Q: The target is the acyl carrier protein of Listeria booriae, or possibly one domain of it: MKNNIDNIIIKAIEKVTRNYNVLELNEDDTLEAFGIKSILLFSFITELESSLNIEFNPIDISPLNFESISAVRLLIKKYVTSI

The starting design is a minibinder of 94 residues: SRRALQRLAKRAIREYMEAHPLSAKENQLLNNIAFAIDVIVEYKEKIDAGDEDAEEHARLLRVAEERLEQLLEMLEDRGHVDIVRAIRRIVRRI

Folding the sequences together gives this model.
Amino acid sequence: MKNNIDNIIIKAIEKVTRNYNVLELNEDDTLEAFGIKSILLFSFITELESSLNIEFNPIDISPLNFESISAVRLLIKKYVTSI
Amino acid sequence: SRRALQRLAKRAIREYMEAHPLSAKENQLLNNIAFAIDVIVEYKEKIDAGDEDAEEHARLLRVAEERLEQLLEMLEDRGHVDIVRAIRRIVRRI
Repeated sequence: MKNNIDNIIIKAIEKVTRNYNVLELNEDDTLEAFGIKSILLFSFITELESSLNIEFNPIDISPLNFESISAVRLLIKKYVTSI
Repeated sequence: SRRALQRLAKRAIREYMEAHPLSAKENQLLNNIAFAIDVIVEYKEKIDAGDEDAEEHARLLRVAEERLEQLLEMLEDRGHVDIVRAIRRIVRRI
């Protein structure tokens, strides 16, 4: 499961941007650098919820919590214990 | 217009935050409400424009509306009834 979080993030980025050439996630990457901003950010959040079978607390749904790959990993860890 | 209602809702939020001593959580709730309103407006504009992805945009709109209601309930549960009522009234018109 530990390696699957990054794969889930990659697949969500690919699905919402329709760019299927995401090879790796760098910790300093912003989601904006992948083209995820504005309403695509909301789409990315819902895709993560679907793929992880979770519902983020609405208070966690903010642009700041999804600003970077490292922020996304931290948020996901709050909801999944073994990753 | 939808944009004018969007601006009205966000102004009401800003004025409420300036007029009341709010906790960090309450400020976060209000900021997230403003974000949800922005998302709702953008998806409604895309649906009205006849975008190719209208079914997906309608689905995402419903999710954003559900999240907004959850946030409003959380703020209302903390006793902020007047701002929640004002936001609901404005959003109904959007």

Where do they meet?

A: The binder's second and third helices lie across a mostly helical site. It includes the target's hydrophobic Ile39, Leu41 and Phe42, its polar Thr46 and Glu49, and a stretch from Pro58 to Pro63. All structures and outcomes here are computed, and no experiment backs them. Each variant is compared with the parent sequence, meaning the best design so far.

Q: What happens with Leu71 to Lys, in the binder's third helix?

A: The variant is inferior by the score. Leu71 packs against the target's Pro58, whereas the lysine version has no reliable predicted pose. A charged tip is probably a poor partner for the nonpolar proline ring.

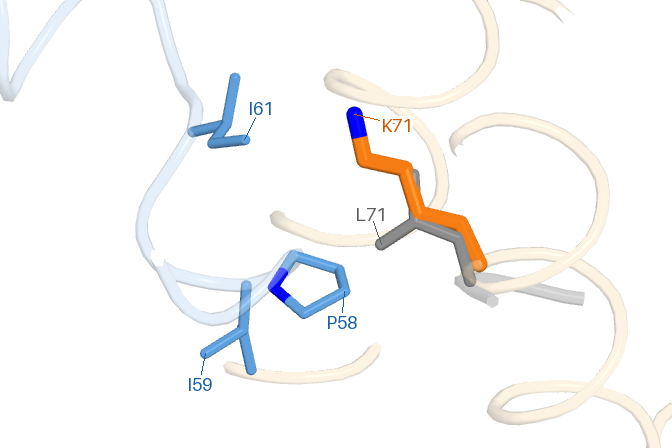
Leu71 to Lys near the target's Pro58, Ile59 and Ile61, with the old side chain gray, the new one orange and target residues blue. These views use one predicted model apiece and draw its polar contacts as dashes; the discussion ignores those that don't recur across predictions.

Q: And Tyr43 to Ser, in the second helix?

A: By the score this one is superior, and it becomes the parent sequence. The tyrosine lies against the target's Ile39 and hydrogen bonds to its backbone, while serine only grazes that residue. Other contacts appear, however: the binder's Phe35 meets the target's Phe42, and its Glu42 and Arg59 hydrogen bond to the target's Ser38 and Thr46, respectively. Removing the bulky ring may let the helices settle more favorably.

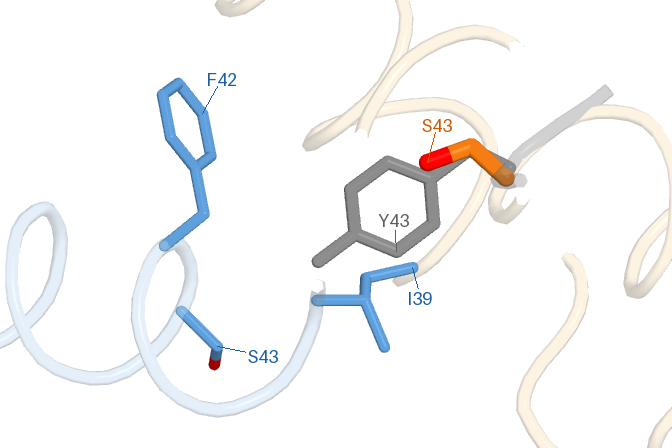
Tyr43 to Ser, with the target's Ile39, Phe42 and Ser43.

Q: What about Lys25 to Tyr, early in the second helix?

A: It is superior by the score, so Tyr25 joins Ser43 in the parent sequence. By this stage the lysine hardly reaches the target's Ile59, but tyrosine rests against it. A broad ring plausibly covers that hydrophobic side chain better than a flexible, charged chain can.

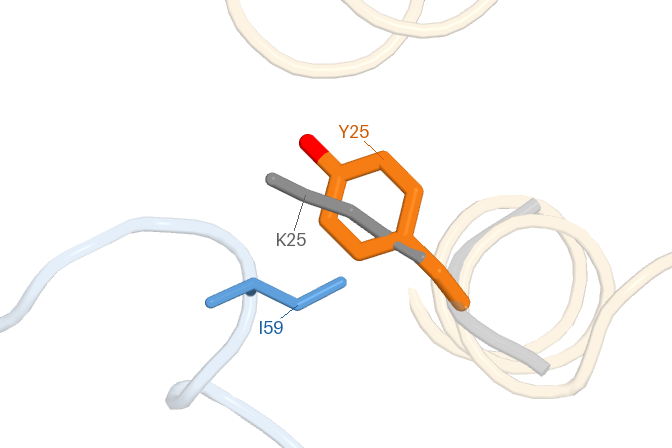
Lys25 to Tyr beside the target's Ile59.

Q: How does Val63 to Ile fare, in the third helix?

A: The score is about level, and valine stays. Both residues touch the target's Phe42. Isoleucine, one carbon larger, also reaches the target's Thr46, and the binder's Leu60 gains contact with Phe42. The extra packing brings no clear predicted benefit.

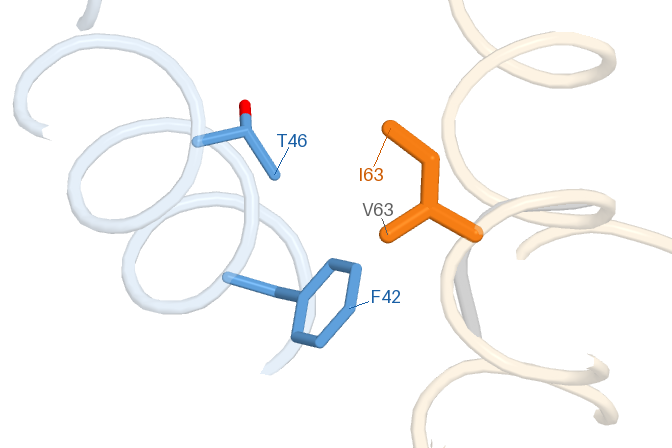
Val63 to Ile, with the target's Phe42 and Thr46.

Q: And Leu60 to Ile, one turn earlier?

A: This makes little difference to the score, so leucine remains. In the current parent sequence, Leu60 lies against the target's Ile39 and Ser43. Isoleucine keeps both and adds Phe42, while the binder's Val63 reaches the target's Thr46. Meanwhile the binder's Phe35 loses the target's Ile61, and its Arg67 loses the target's Glu55. The gains and losses may roughly cancel.

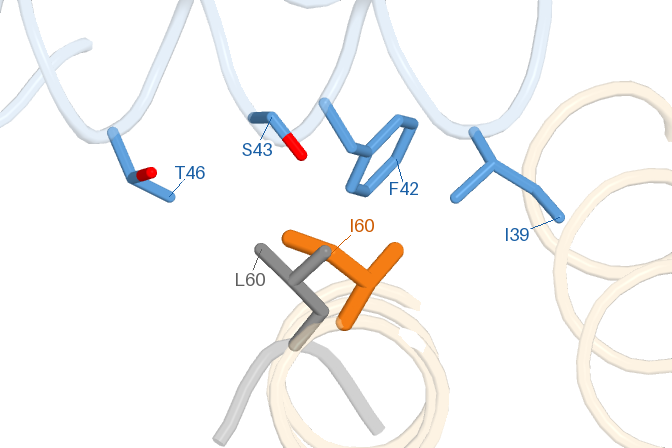
Leu60 to Ile among the target's Ile39, Phe42, Ser43 and Thr46.

Q: What does Arg59 to Tyr do, next door in the binder?

A: It gives a variant that is inferior by the score. Arginine hydrogen bonds to the target's Thr46, which tyrosine merely brushes. The binder's Gln28 also trades its hydrogen bond with the target's Ser62 for one with the backbone of Ile59, and the binder's Arg67 leaves the target's Glu55. Tyrosine has a polar tip, but its rigid ring apparently cannot place it as arginine's flexible chain does.

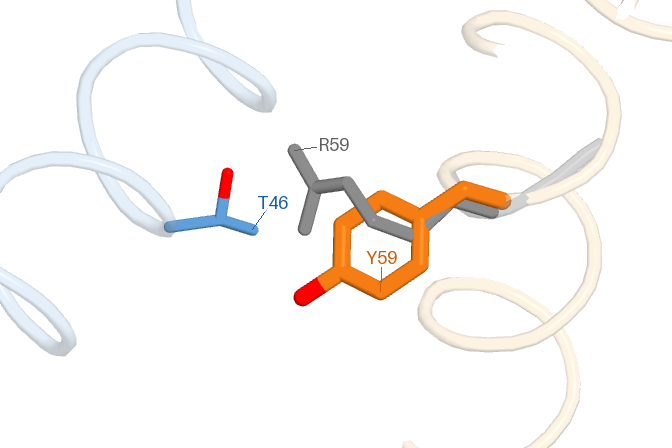
Arg59 to Tyr beside the target's Thr46.

Q: Back in the binder's position 71, what about Leu71 to Phe?

A: The result is far inferior by the score. Phenylalanine still touches the target's Pro58, but the second helix suffers: the binder's Gln28 loses its hydrogen bond to the target's Ser62, Leu29 comes away from the target's Ile59, and Asn32 loses its bond to that residue's backbone. The larger ring seems to shift the pose. Together with the lysine result, this suggests that both size and nonpolar character matter here.

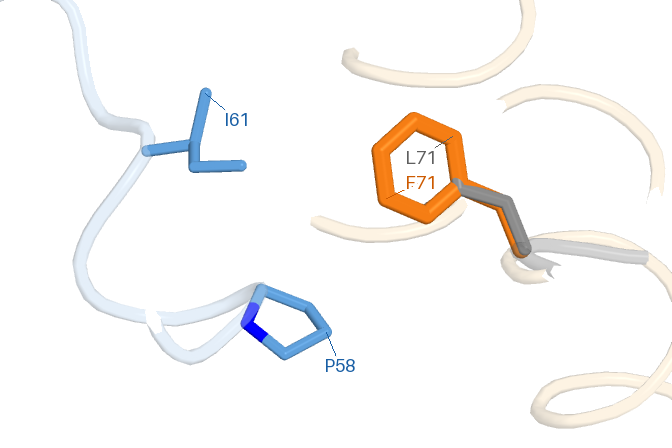
Leu71 to Phe near the target's Pro58 and Ile61, with the old binder laid onto the new pose.

Q: How about Phe35 to Leu, in the middle of the second helix?

A: By the score it is far inferior. Phe35 nestles among the target's Ser38, Leu41, Phe42, Ile61 and Pro63, linking both parts of the site. With leucine, the binder cannot be placed with confidence. Leucine is hydrophobic too, but it probably lacks the reach and flat face needed to fill this space.

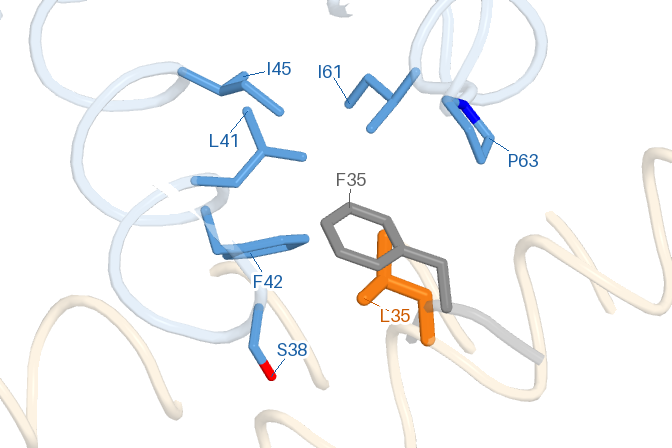
Phe35 to Leu among the target's Ser38, Leu41, Phe42, Ile45, Ile61 and Pro63.

Q: And Arg59 to Leu in the binder?

A: That variant is far inferior by the score. Leucine cannot make arginine's hydrogen bond to the target's Thr46, and the predicted pose becomes uncertain. Both substitutions here point to a preference for a long, polar side chain, although one lost bond may not explain so large a drop.

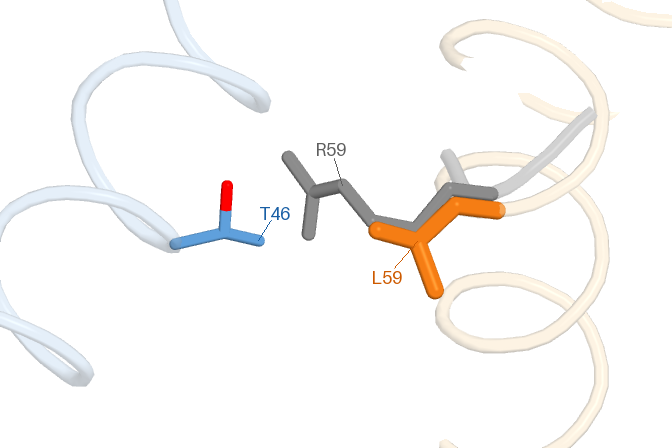
Arg59 to Leu beside the target's Thr46.

Q: What comes of Leu29 to Arg, in the second helix?

A: It proves far inferior by the score. Leu29 sits against the target's Ile59, and no dependable pose emerges with arginine. The likely reason is that a bulky, charged group replaces a nonpolar contact, at a spot where isoleucine offers nothing to offset the charge.

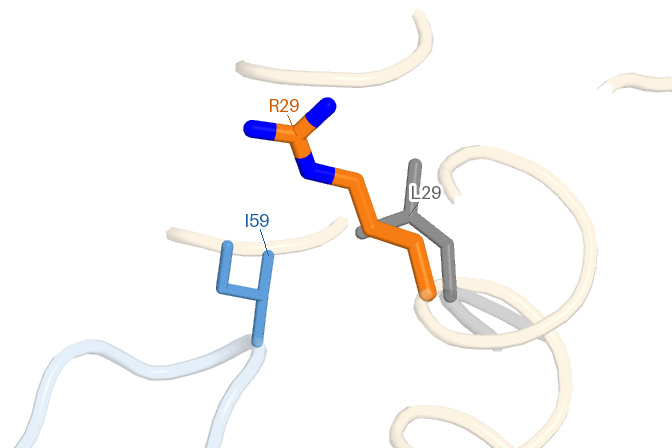
Leu29 to Arg beside the target's Ile59.

Q: What about the binder's Phe35 to Trp?

A: By the score, this is far inferior to the parent sequence. Tryptophan keeps the target's Leu41 and Phe42, adds Ile45 and hydrogen bonds to the backbone of Ser38, but gives up phenylalanine's contacts with Ile61 and Pro63. Elsewhere, the binder's Leu29 slides from the target's Ile59 to Pro58, its Val39 meets the target's Ile39, and its Arg59 bonds to the target's Ser43. The binder's Gln28 and Asn32 lose their bonds to the target's Ser62 and Ile59 backbone, respectively. Since a smaller and a larger residue both fare badly, the space seems closely matched to phenylalanine.

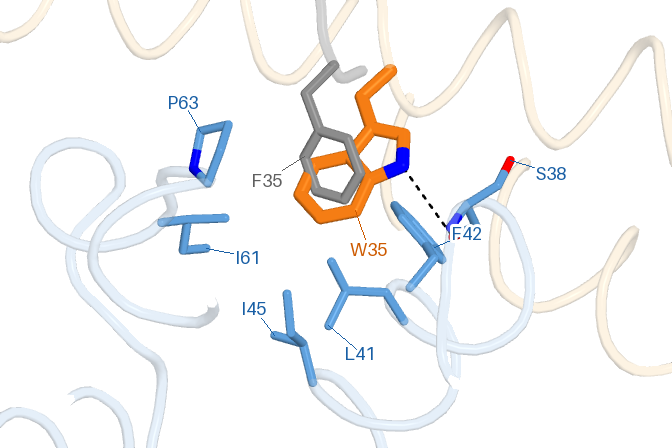
Phe35 to Trp among the target's Ser38, Leu41, Phe42, Ile45, Ile61 and Pro63.

Q: And Ala36 to Leu, the next residue along?

A: This variant is superior by the score and becomes the parent sequence, carrying Tyr25, Leu36 and Ser43. Alanine makes no consistent contact with the target, whereas leucine reaches its Phe42. The longer side chain probably fills a gap beside that ring, burying more nonpolar surface without costing any existing contact.

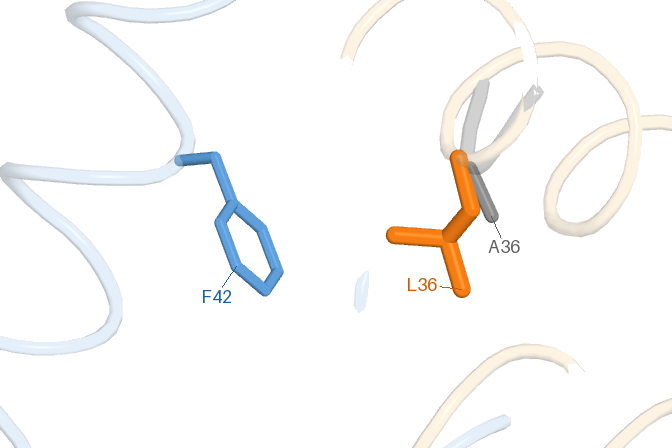
Ala36 to Leu beside the target's Phe42.

Q: With Leu36 present, how does the binder's Val63 to Ile fare?

A: The score is again essentially unchanged, and valine is kept. As before, isoleucine retains the target's Phe42 and adds Thr46. There appears to be room for the extra carbon, but little reward for it.

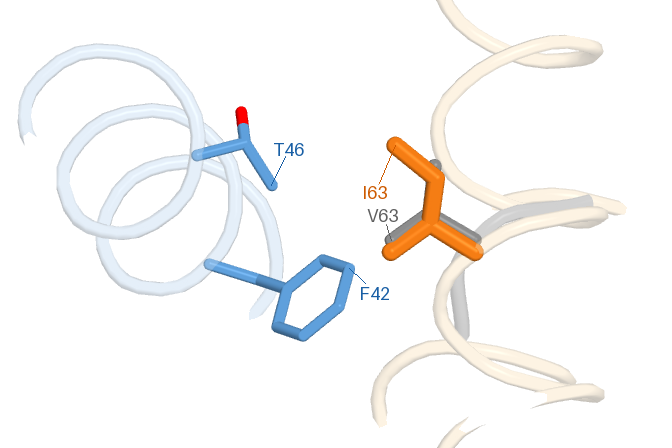
Val63 to Ile in the Leu36 background, with the target's Phe42 and Thr46.

Q: What about Met74 to Arg, late in the third helix?

A: The score marks it as inferior. Arginine preserves methionine's contact with the target's Pro58 and even adds a hydrogen bond to Asn57, so the contacts alone do not explain the result. Possibly the bond fails to repay the cost of bringing a charge beside the proline.

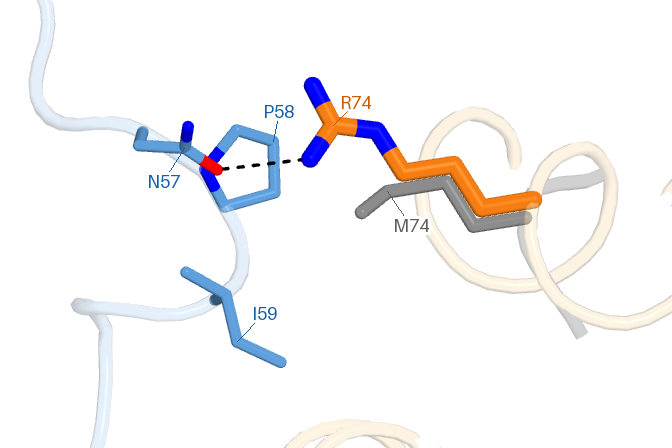
Met74 to Arg near the target's Asn57, Pro58 and Ile59.

Q: And Lys46 to Arg, toward the end of the second helix?

A: The two are about equal by the score, so lysine stays. Each leans on the target's Ile39, presumably through the nonpolar part of its chain. The substitution preserves both that contact and the positive charge.

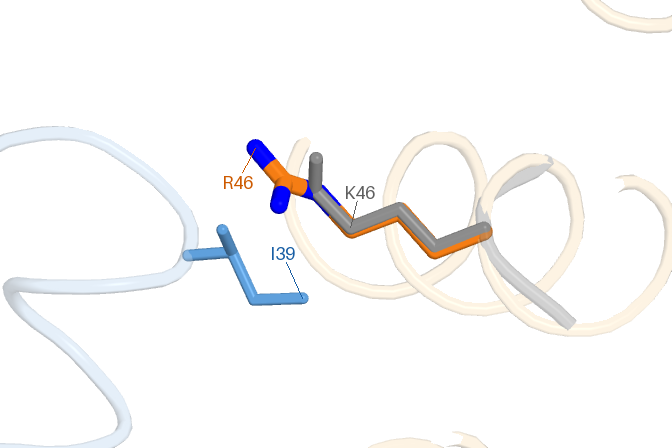
Lys46 to Arg beside the target's Ile39.

Q: What does Gln28 to Glu do, in the same helix?

A: It is inferior by the score. Both side chains touch the target's Ile59, but only glutamine hydrogen bonds to its Ser62. The shapes are nearly identical, so the cause is probably chemical: glutamate cannot donate a hydrogen bond, and it brings a negative charge next to a hydrophobic residue.

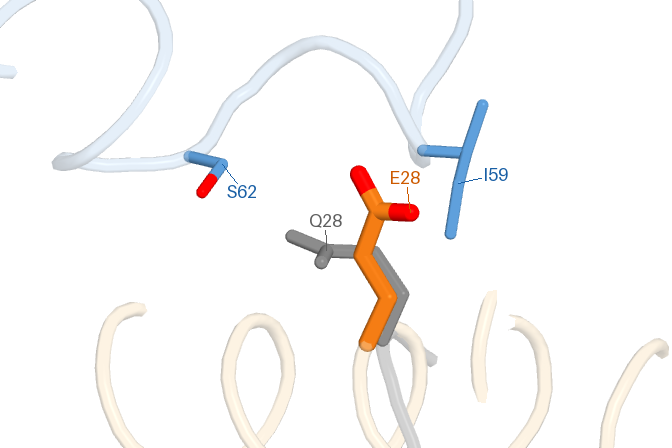
Gln28 to Glu, with the target's Ile59 and Ser62.

Q: How about the binder's Val63 to Lys?

A: The score hardly moves, and valine remains. Lysine keeps the contact with the target's Phe42 and adds Thr46, much as isoleucine does, but forms no salt bridge with the target's Glu49. Its carbon chain may supply the packing while its charged end stays in water, which would explain this position's tolerance.

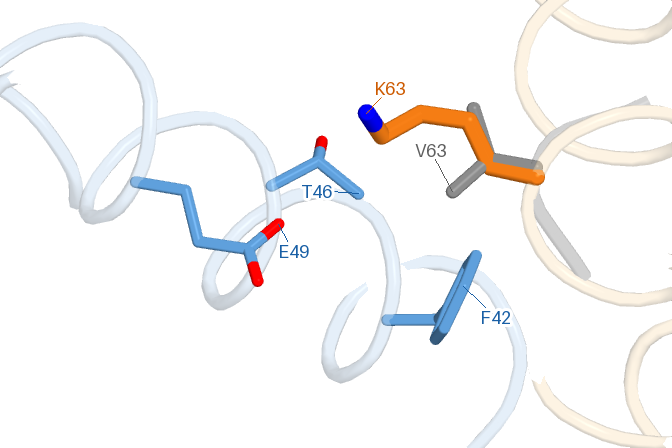
Val63 to Lys near the target's Phe42, Thr46 and Glu49.

Q: And the binder's Leu60 to Tyr?

A: This one comes out far inferior by the score. Leucine now contacts the target's Ile39, Phe42 and Ser43. Tyrosine keeps only Ser43 of these, turning toward Thr46 and hydrogen bonding to Glu47. The binder's Arg59 exchanges its bond with the target's Thr46 for a salt bridge with Glu47, and its Phe35 loses the target's Ile61. Given that isoleucine is tolerated, the ring is probably too large for this spot, and the new polar contacts do not make up for the lost packing.

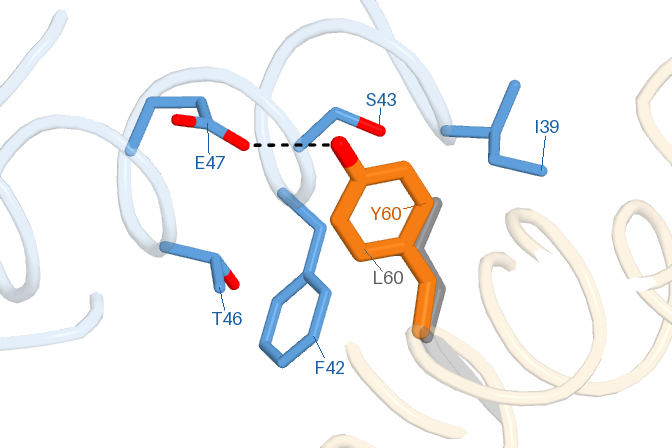
Leu60 to Tyr among the target's Ile39, Phe42, Ser43, Thr46 and Glu47.

Q: What about Asn32 to Leu, in the second helix?

A: By the score, the variant is far inferior. Asparagine hydrogen bonds to the backbone of the target's Pro58, Ile59 and Ile61, and touches Ser62. Leucine is similar in size but has no polar side-chain atoms, and it only rests on Ile61. The binder's Leu29 also loses the target's Ile59, and its Phe35 loses Ile61 and Pro63. The amide seems to anchor this stretch of the target and so position the surrounding hydrophobic contacts.

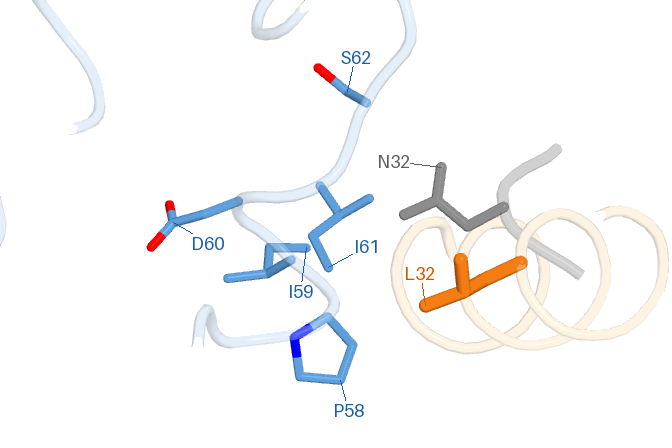
Asn32 to Leu beside the target's Pro58, Ile59, Asp60, Ile61 and Ser62.

Q: Which design is best overall?

A: The one combining Tyr43 to Ser, Lys25 to Tyr and Ala36 to Leu. It is far superior to the starting design by the score, and its interface is predicted with confidence.

Its sequence is: SRRALQRLAKRAIREYMEAHPLSAYENQLLNNIAFLIDVIVESKEKIDAGDEDAEEHARLLRVAEERLEQLLEMLEDRGHVDIVRAIRRIVRRI

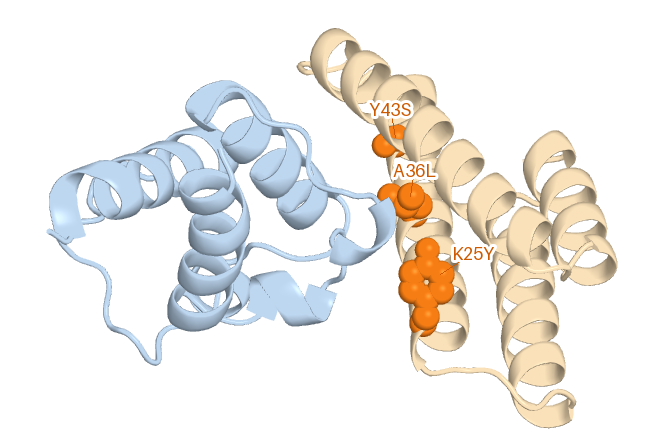
The whole final complex, with the target pale blue, the binder pale orange and the side chains that differ from the start as orange spheres.

Q: What does this target want from a binder?

A: The predictions favor well-fitted hydrophobic packing around a few polar anchors. At the center, the binder's Phe35 spans the target's Leu41, Phe42, Ile61 and Pro63, while its Asn32 bonds to the target's backbone. Medium-sized aliphatic residues at binder positions 36 and 60 help cover the target's Phe42. The binder's Tyr25 and Leu29 suit the target's Ile59, and its Leu71 and Met74 suit Pro58.

On the polar side, the predictions favor the binder's neutral Gln28 facing the target's Ser62 and its Arg59 facing Thr46, with a small serine preferred to tyrosine at binder position 43. Salt bridges from the binder's Asp53 and Arg67 to the target's Arg18 and Glu49 persist, though no variant tests them. Binder position 63 accepts valine, isoleucine or lysine, and position 46 accepts lysine or arginine.

In the binder, the predictions argue against charges at 28, 29, 71 and 74, aromatic rings at 60 and 71, a smaller or larger residue at 35, and hydrophobic replacements for Asn32 or Arg59. A new contact is not enough in itself, especially when it displaces those already in place.